# Designing a Binder for a Cyclase Family Protein

Our target is a cyclase family protein from the bacterium Nevskia; the chain shown may be only one domain of it.

Target sequence: MPYVLSPLIRPDTPGLWAEGAPYSVEPIYDLCNPAHPPVRYDAHRLAPHSLPHVDAPSHILEDGNDVGSYFTPARLGNLYGPVLLLKLQAPVWQDVASGRHCLVDAAQLRSEIRRATGHESAPDKLILTLADLPTTARGQHDPACALTLAEDAADWLLANPRFDAYLTSWKSTDFQPGSRKRPIHRKLLPRAAVFECLDVAAVPEGRYFLSAFPLPLAGASEAPVCPVLFSFDELAAALAAR

The binder is a minibinder, a small helical protein of 75 residues.

Starting binder: GIIDRFLEFVDEELDDEDLTDADMQFAIDEFMFIAENSGNHSKEEVKELRKYIKKQGTTKKDMKKAVKEEKKKKQ

The predicted pose of the binder on its target:
Amino acid sequence: MPYVLSPLIRPDTPGLWAEGAPYSVEPIYDLCNPAHPPVRYDAHRLAPHSLPHVDAPSHILEDGNDVGSYFTPARLGNLYGPVLLLKLQAPVWQDVASGRHCLVDAAQLRSEIRRATGHESAPDKLILTLADLPTTARGQHDPACALTLAEDAADWLLANPRFDAYLTSWKSTDFQPGSRKRPIHRKLLPRAAVFECLDVAAVPEGRYFLSAFPLPLAGASEAPVCPVLFSFDELAAALAAR
Amino acid sequence: GIIDRFLEFVDEELDDEDLTDADMQFAIDEFMFIAENSGNHSKEEVKELRKYIKKQGTTKKDMKKAVKEEKKKKQ
Repeated sequence: MPYVLSPLIRPDTPGLWAEGAPYSVEPIYDLCNPAHPPVRYDAHRLAPHSLPHVDAPSHILEDGNDVGSYFTPARLGNLYGPVLLLKLQAPVWQDVASGRHCLVDAAQLRSEIRRATGHESAPDKLILTLADLPTTARGQHDPACALTLAEDAADWLLANPRFDAYLTSWKSTDFQPGSRKRPIHRKLLPRAAVFECLDVAAVPEGRYFLSAFPLPLAGASEAPVCPVLFSFDELAAALAAR
Repeated sequence: GIIDRFLEFVDEELDDEDLTDADMQFAIDEFMFIAENSGNHSKEEVKELRKYIKKQGTTKKDMKKAVKEEKKKKQ
């Protein structure tokens, strides 16, 4: 029973940013037109920023590497392995002009990890979302209800030398519309992959094995991804069935 | 009102001295997107704000002037 952390993406999938809808299709051949081969063939345009996606360092860092750089021995581990899905039970909401903001400091993050796991060890990978997730009509994390890490929470995670991925349901890792400098992206991206817009509302809190590979797009500062979470029980069963 | 919320946004979240006119436009566009797509404001309120922004302009200078004028009204 693996969980798929992307919705079905359709041409009418709404954007989460002002630039609008992230997906369009250009038909090239169809089965009904005798002027070309009897096959369906389309071109697809994807703007990753409103879809489940991974950021490369070059998204923010002027000299940062692209998405292709994750497919090296040093960084491939950012895209797969044991992960903690954490669902904050009692978010502290601040009223902001554009909506509301849950800014998660180190103390809250540690307390929630202790609740979820029985200890305060920083995980190697963290998916952060809300137990009572505010959603749009299409089930996406509501853009008006921001969820971000405070700098001390990011620092606490990075103090684990194996920490190498931060994943979130919200559309950004830094507060928007206000953050110009994106300090949390800047802290994480040198070592950790950052994944945003994940569809996690139906997934139970807990530990999983993550698979989150994009296509290795040369030059890309971000790429769409379809993350999948496997339970360790199902992996053990598959191994035993060999 | 929505105009007061918008001017709070400009005053409190966008007072970075390094902010460019393009940064201002991006931030305004994102505020409008959230306002239009949240349940917090009516369609009529969003239309009112859109007219207000068109009247004021969207440059850093335009927005600083709008905030200053609003603060004078509250004195």

Every structure, contact and change in binding described here is computed by a structure prediction model that scores the interface; none is measured.

The site on the target is built from loops. One stretch, Gly15 to Ala18, exposes Trp17. Others offer small or nonpolar residues: Ala97 and Ser98, Pro143 and Ala144, Pro177 and Gly178. Basic residues, among them Lys171 and Arg180, lie around them. In the starting model, helices 1 and 2 of the binder cover this surface. Each step below makes two swaps in the best design so far.

## Helix 2 beside Trp17 and Ala97

The first step is Asp29Trp + Phe31Leu. Binder Asp29 only grazes target Ala18, while binder Phe31 rests on target Ala97 and Ser98. Mutant Asp29Trp + Phe31Leu; the predicted target binding is greatly diminished, and the starting design stays the best. The model no longer places the binder with confidence, so there are no new contacts to read. Leucine is smaller than phenylalanine and has no ring, which may cost cover over Ala97 and Ser98, but the pair leaves the blame unassigned.

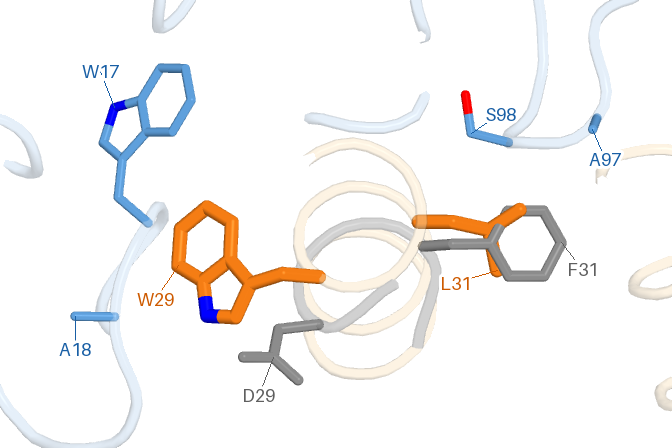
Close-up of Asp29Trp + Phe31Leu near target residues Trp17, Ala18, Ala97 and Ser98, with the old side chains gray, the new ones orange and the target blue. Each close-up shows one of several predicted models, with close polar atoms joined by dashes; the description keeps to bonds found in a majority of the models.

## Helix 1 along Ala97 and Pro177

Next comes Arg5Lys + Glu12Val. Binder Arg5 forms a salt bridge with target Asp95, bonds to the backbone of Val96 and touches Ala97. Glu12 has no steady contact with the target. Predicted binding affinity following Arg5Lys + Glu12Val turns out higher, so both swaps are carried forward. Lys5 keeps only Ala97, but Val12 now lies against Pro177. Glu8 gains Ala97, Ile34 gains Pro143, and the hydrogen bond from the Glu13 side chain moves from the backbone of Ala97 to that of Gly178. A likely reason is that nonpolar valine suits Pro177 better than a charged side chain does, though the swaps are not tested apart.

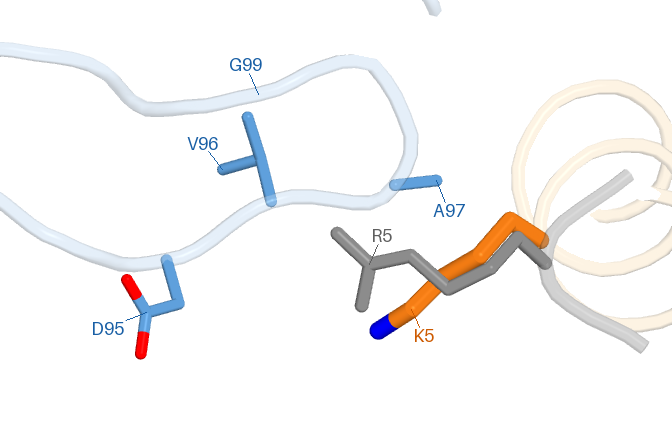
Close-up of Arg5Lys near target residues Asp95, Val96, Ala97 and Gly99.

The following step is Phe9Glu + Glu13Gln. Binder Phe9 covers target Ser98, Gln176 and Pro177; binder Glu13 lies on Pro177 and bonds to the backbone of Gly178. The target is modelled with the Phe9Glu + Glu13Gln variant, which is predicted to associate far less readily than the best design so far. Neither swap is kept. Glu9 makes only slight contact with Ala97, Gln13 just reaches Pro177 and Gly178, and Glu8 loses Ala97. Trading a nonpolar ring for a charge probably wastes the surface around Pro177.

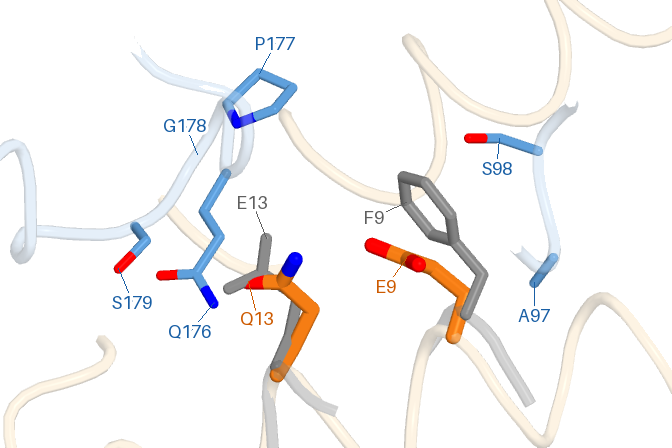
Close-up of Phe9Glu + Glu13Gln near target residues Ala97, Ser98, Gln176, Pro177, Gly178 and Ser179.

Glu13 changes again in Glu13Ile + Asp18Gln. It still has its Pro177 contact and its bond to Gly178, while binder Asp18, in the loop after helix 1, sits at the edge of target Arg180. Modeling suggests that, upon Glu13Ile + Asp18Gln, the binder loses much of its affinity for the target, and the best design is unchanged. Ile13 touches Gly178 but not Pro177, Gln18 stays at the edge of Arg180, and Glu8 again loses Ala97. Isoleucine's side chain cannot form hydrogen bonds, which may explain part of the drop.

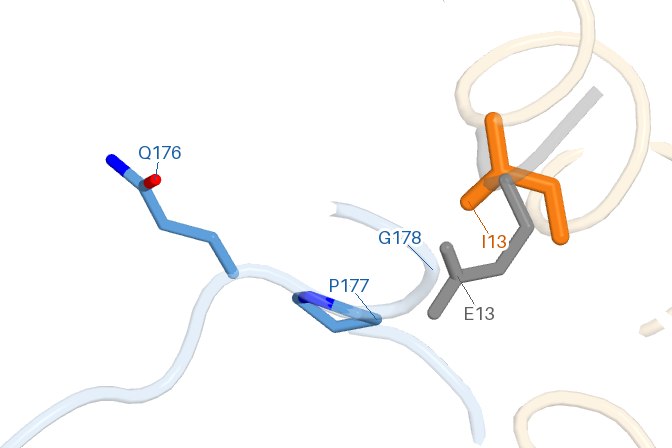
Close-up of Glu13Ile near target residues Gln176, Pro177 and Gly178.

Now take Phe9Tyr + Val12Phe. Phe9 still covers Ser98, Gln176 and Pro177, and Val12 lies on Pro177. For the Phe9Tyr + Val12Phe variant, the predicted binding affinity declines, and both swaps are dropped. Tyr9 holds only Ser98. Phe12 moves onto target Phe175 and Gln176, with a hydrogen bond from its own backbone to Gln176, and Glu13 no longer touches Pro177. The larger ring at position 12 may be crowding this part of the interface.

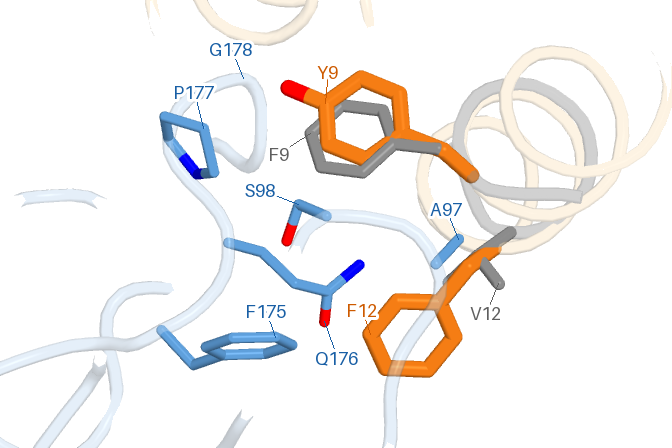
Close-up of Phe9Tyr + Val12Phe near target residues Ala97, Ser98, Phe175, Gln176, Pro177 and Gly178.

The same tyrosine returns with a different partner in Phe9Tyr + Glu13Asp. The old residues have the contacts already described: Phe9 on Ser98, Gln176 and Pro177, Glu13 on Pro177 and the Gly178 backbone. Phe9Tyr + Glu13Asp probably improves binding, by the model's estimate, and becomes the best design so far. Tyr9 covers Ala97 as well as the three residues Phe9 held, and Asp13 keeps both of Glu13's contacts; Ile34 loses Pro143. The pair likely works because it preserves an aromatic ring at 9 and an acid at 13.

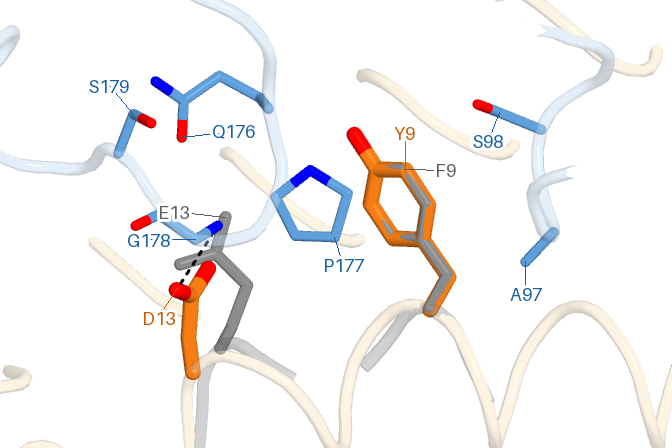
Close-up of Phe9Tyr + Glu13Asp near target residues Ala97, Ser98, Gln176, Pro177, Gly178 and Ser179.

## Helix 2 across Trp17 and Lys171

Back on helix 2, the step is Asp29Gln + Glu30Lys. Asp29 grazes target Ala18; binder Glu30 lies on target Trp17 and forms a salt bridge with Lys171. Mutant Asp29Gln + Glu30Lys; the predicted target binding is greatly diminished, and the swaps are discarded. No reliable placement of the binder remains. Lysine at position 30 would probably repel Lys171, where glutamate attracts it.

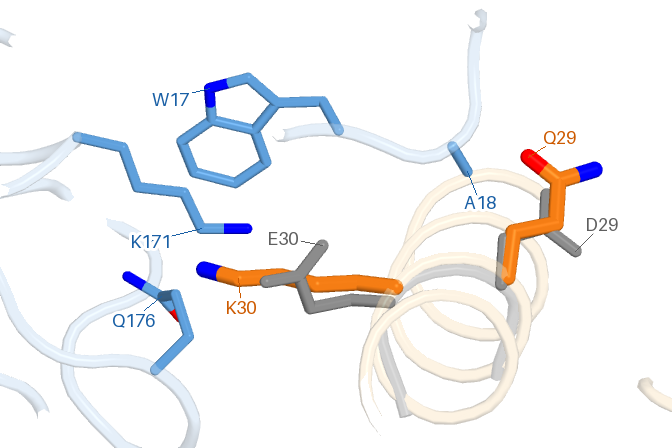
Close-up of Asp29Gln + Glu30Lys, laid onto the earlier design's pose, near target residues Trp17, Ala18, Lys171 and Gln176.

Two aromatics change in Phe31Tyr + Phe33Val. Phe31 now touches Ser98, and binder Phe33 spreads over target Gly15, Leu16, Trp17, Ala18 and Pro143. Predicted binding affinity following Phe31Tyr + Phe33Val turns out lower, so the best design stands. Tyr31 keeps Ser98 and adds a bond to the backbone of Ala97. Asp13 and Leu19 gain Arg180 and Asp29 gains Ala18, but Lys5 loses Ala97 and Val33 reaches only Leu16 and Trp17. Valine is probably too small to replace the phenylalanine.

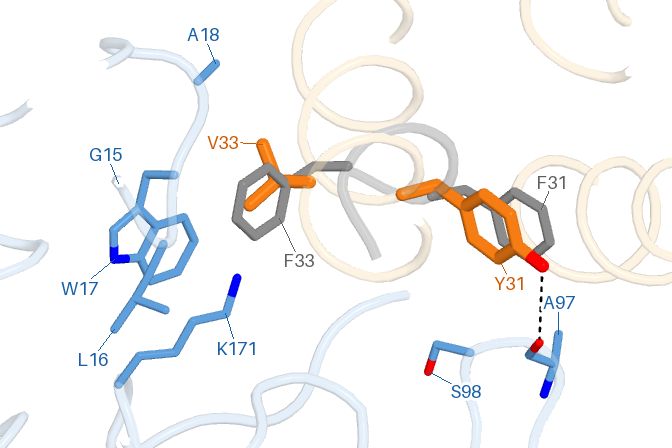
Close-up of Phe31Tyr + Phe33Val near target residues Gly15, Leu16, Trp17, Ala18, Ala97, Ser98 and Lys171.

The same two positions change in Phe31Leu + Phe33Leu, starting from the same contacts: Ser98 for Phe31, and the Gly15 to Ala18 stretch with Pro143 for Phe33. The target is modelled with the Phe31Leu + Phe33Leu variant, which is predicted to associate far less readily than the best design so far. Both phenylalanines stay. The binder's position is now too uncertain to list contacts. Losing two aromatic rings at once is the likely cause.

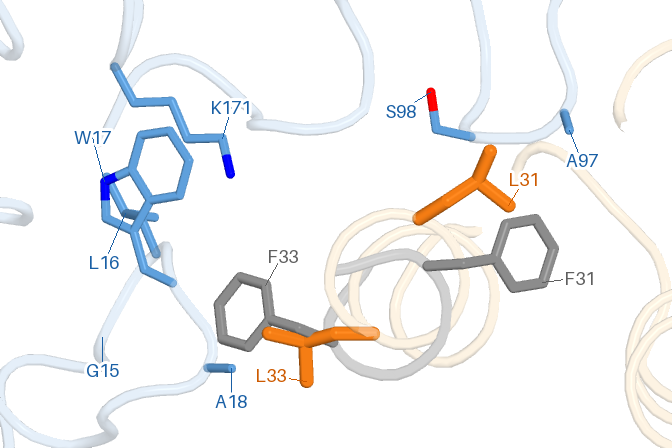
Close-up of Phe31Leu + Phe33Leu near target residues Gly15, Leu16, Trp17, Ala18, Ala97, Ser98 and Lys171.

Then comes Leu19Val + Glu30Arg. Leu19, in the loop before helix 2, is at the margin of target Arg180, and Glu30 has Trp17 and its salt bridge with Lys171. Modeling suggests that, upon Leu19Val + Glu30Arg, the binder loses much of its affinity for the target, and neither swap is kept. Again the model finds no dependable pose. As with lysine, a positive charge facing Lys171 is the likely problem.

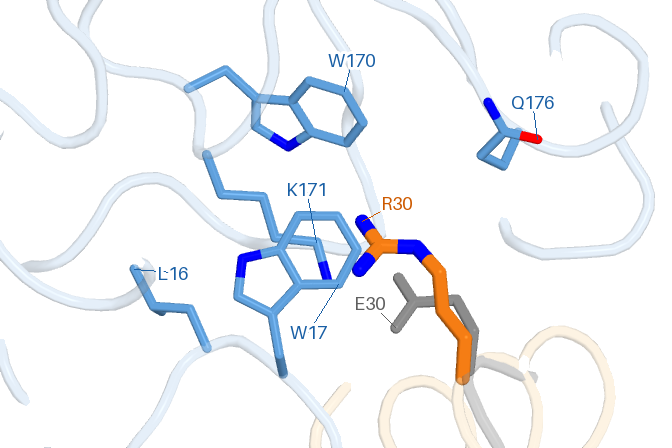
Close-up of Glu30Arg, laid onto the earlier design's pose, near target residues Leu16, Trp17, Trp170, Lys171 and Gln176.

The next step, Tyr9Phe + Phe33Tyr, spans both helices. Tyr9 covers Ala97, Ser98, Gln176 and Pro177; Phe33 covers Gly15 to Ala18 and Pro143. For the Tyr9Phe + Phe33Tyr variant, the predicted binding affinity declines sharply, and the best design is kept. Yet Phe9 holds all four of Tyr9's contacts, and Tyr33 loses only Pro143 while gaining a bond to the backbone of Gly15. These contacts do not account for so large a drop.

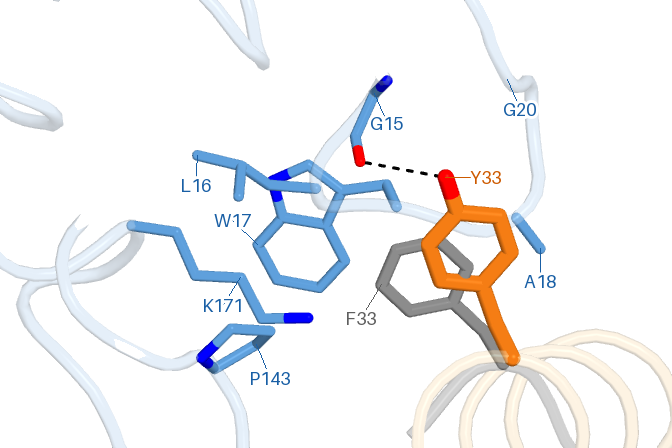
Close-up of Phe33Tyr near target residues Gly15, Leu16, Trp17, Ala18, Gly20, Pro143 and Lys171.

At the start of helix 2, the step is Asp23Pro + Phe26Leu. Binder Asp23 forms a salt bridge with target Arg180, and binder Phe26 lies on Trp17. Asp23Pro + Phe26Leu probably impairs binding severely, according to the model, and is not carried forward. Pro23 still touches Arg180 but Leu26 has no steady contact. Elsewhere Lys5 loses Ala97, Tyr9 loses Gln176 and Phe33 loses Pro143. Proline carries no charge to pair with Arg180, which may be part of the cost.

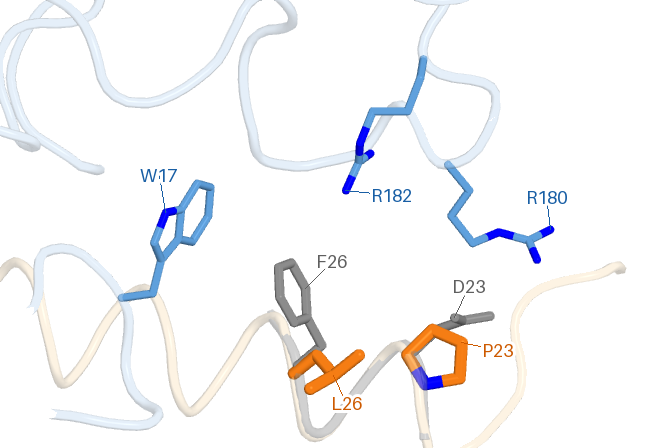
Close-up of Asp23Pro + Phe26Leu near target residues Trp17, Arg180 and Arg182.

## Positions 9, 13 and 33 revisited

Helix 1 changes at two contact positions in Tyr9Trp + Asp13Phe. Tyr9 covers Ala97, Ser98, Gln176 and Pro177, and Asp13 touches Pro177 and bonds to the Gly178 backbone. Mutant Tyr9Trp + Asp13Phe; the predicted target binding is greatly diminished, and the best design remains in place. Trp9 gives up Gln176 for Phe175. Phe13 packs against Pro177 and Gly178 without the hydrogen bond, while Lys5 loses Ala97 and Phe33 loses Pro143. The missing polar group at position 13 probably matters, though the bulkier ring at 9 may contribute.

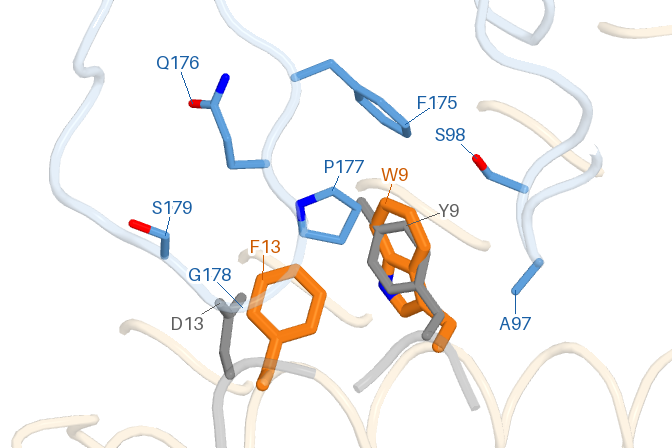
Close-up of Tyr9Trp + Asp13Phe near target residues Ala97, Ser98, Phe175, Gln176, Pro177, Gly178 and Ser179.

The next step is Asp13Ala + Phe33Tyr. Asp13 has the same two contacts, and Phe33 still spans Gly15 to Ala18 and Pro143. Predicted binding affinity following Asp13Ala + Phe33Tyr turns out much lower, and both swaps are dropped. Ala13 scarcely meets Pro177. Tyr33 bonds to the Gly15 backbone and covers Gly15, Leu16 and Trp17, but not Ala18 or Pro143. Binder Asp16 also loses its salt bridge with Arg180. Alanine is probably too small and too nonpolar to do aspartate's work.

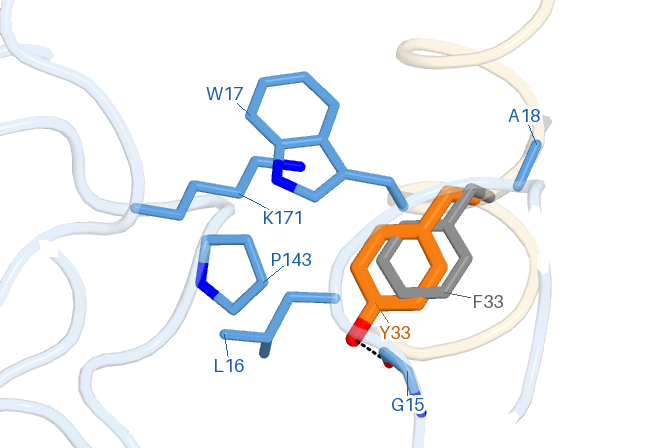
Close-up of Phe33Tyr near target residues Gly15, Leu16, Trp17, Ala18, Pro143 and Lys171.

## Positions facing away from the target

The last step is Asp15Gln + Asp62Gly. Asp15 is in helix 1 and Asp62 in helix 4, and neither has a steady contact with the target. The target is modelled with the Asp15Gln + Asp62Gly variant, which is predicted to associate more readily than the best design so far, so both swaps are kept. Gln15 and Gly62 still touch nothing on the target. Around them, Asp13 gains a hydrogen bond to Gln176, Glu30 reaches Gln176 and Ile34 regains Pro143, while Tyr9 loses Ala97 and Phe33 loses Ala18. How two distant swaps lead to this is not explained by the contacts.

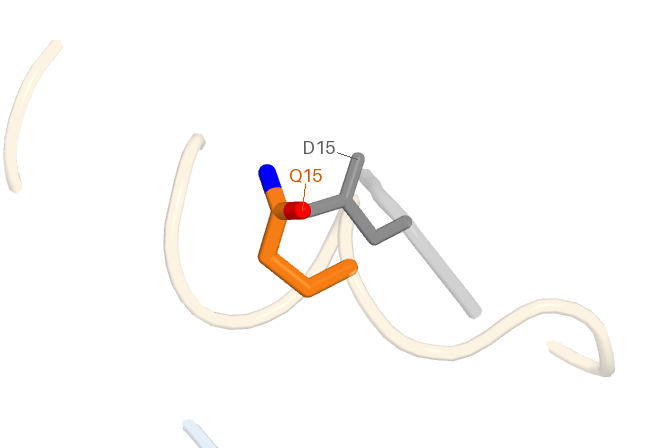
Close-up of Asp15Gln, with no target residue close enough to be drawn.

## The finished binder

This last variant is the overall best, and its predicted binding is far better than the starting design's. It carries Arg5Lys, Phe9Tyr, Glu12Val, Glu13Asp, Asp15Gln and Asp62Gly.

Final binder: GIIDKFLEYVDVDLQDEDLTDADMQFAIDEFMFIAENSGNHSKEEVKELRKYIKKQGTTKKGMKKAVKEEKKKKQ

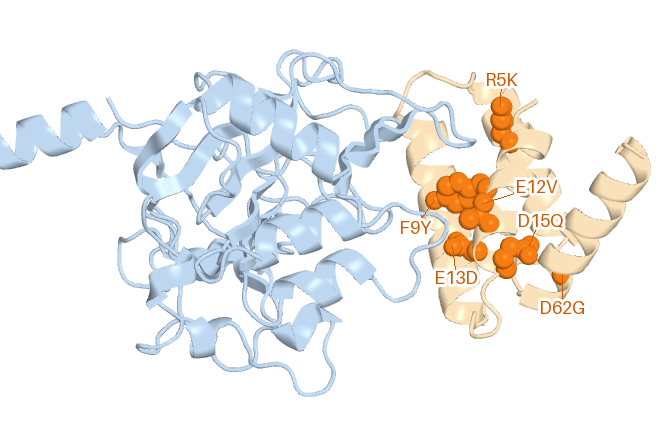
The whole final complex, with the target pale blue, the binder pale orange and the side chains that differ from the start shown as orange spheres.

## What this target wants from a binder

The predictions favor an aromatic anchor on helix 2. Phe33 covers the Gly15 to Trp17 stretch and Pro143, and every variant with valine, leucine or tyrosine there is predicted to be weaker, always alongside a second swap. Phe31, on Ser98, follows the same trend with leucine and tyrosine. Phe26, on Trp17 and Gln176, is best left alone on present evidence.

On helix 1, position 9 favors a ring of moderate size: phenylalanine and tyrosine both appear in favored designs, while glutamate and tryptophan appear only in weaker ones. Position 12 favors small, nonpolar valine against Pro177 over phenylalanine. Position 13 favors a short acid that can touch Pro177 and bond to the Gly178 backbone; glutamine, isoleucine, phenylalanine and alanine all accompany large predicted losses.

The target's basic residues call for acids. Glu30 pairs with Lys171, and both lysine and arginine there coincide with loss of a confident pose. Asp16, Asp18 and Asp23 pair with Arg180 in the final model. So the predictions advise against positive charge facing Lys171, and against shrinking the aromatics over Trp17. Since the swaps came in pairs, each of these lessons deserves a test on its own.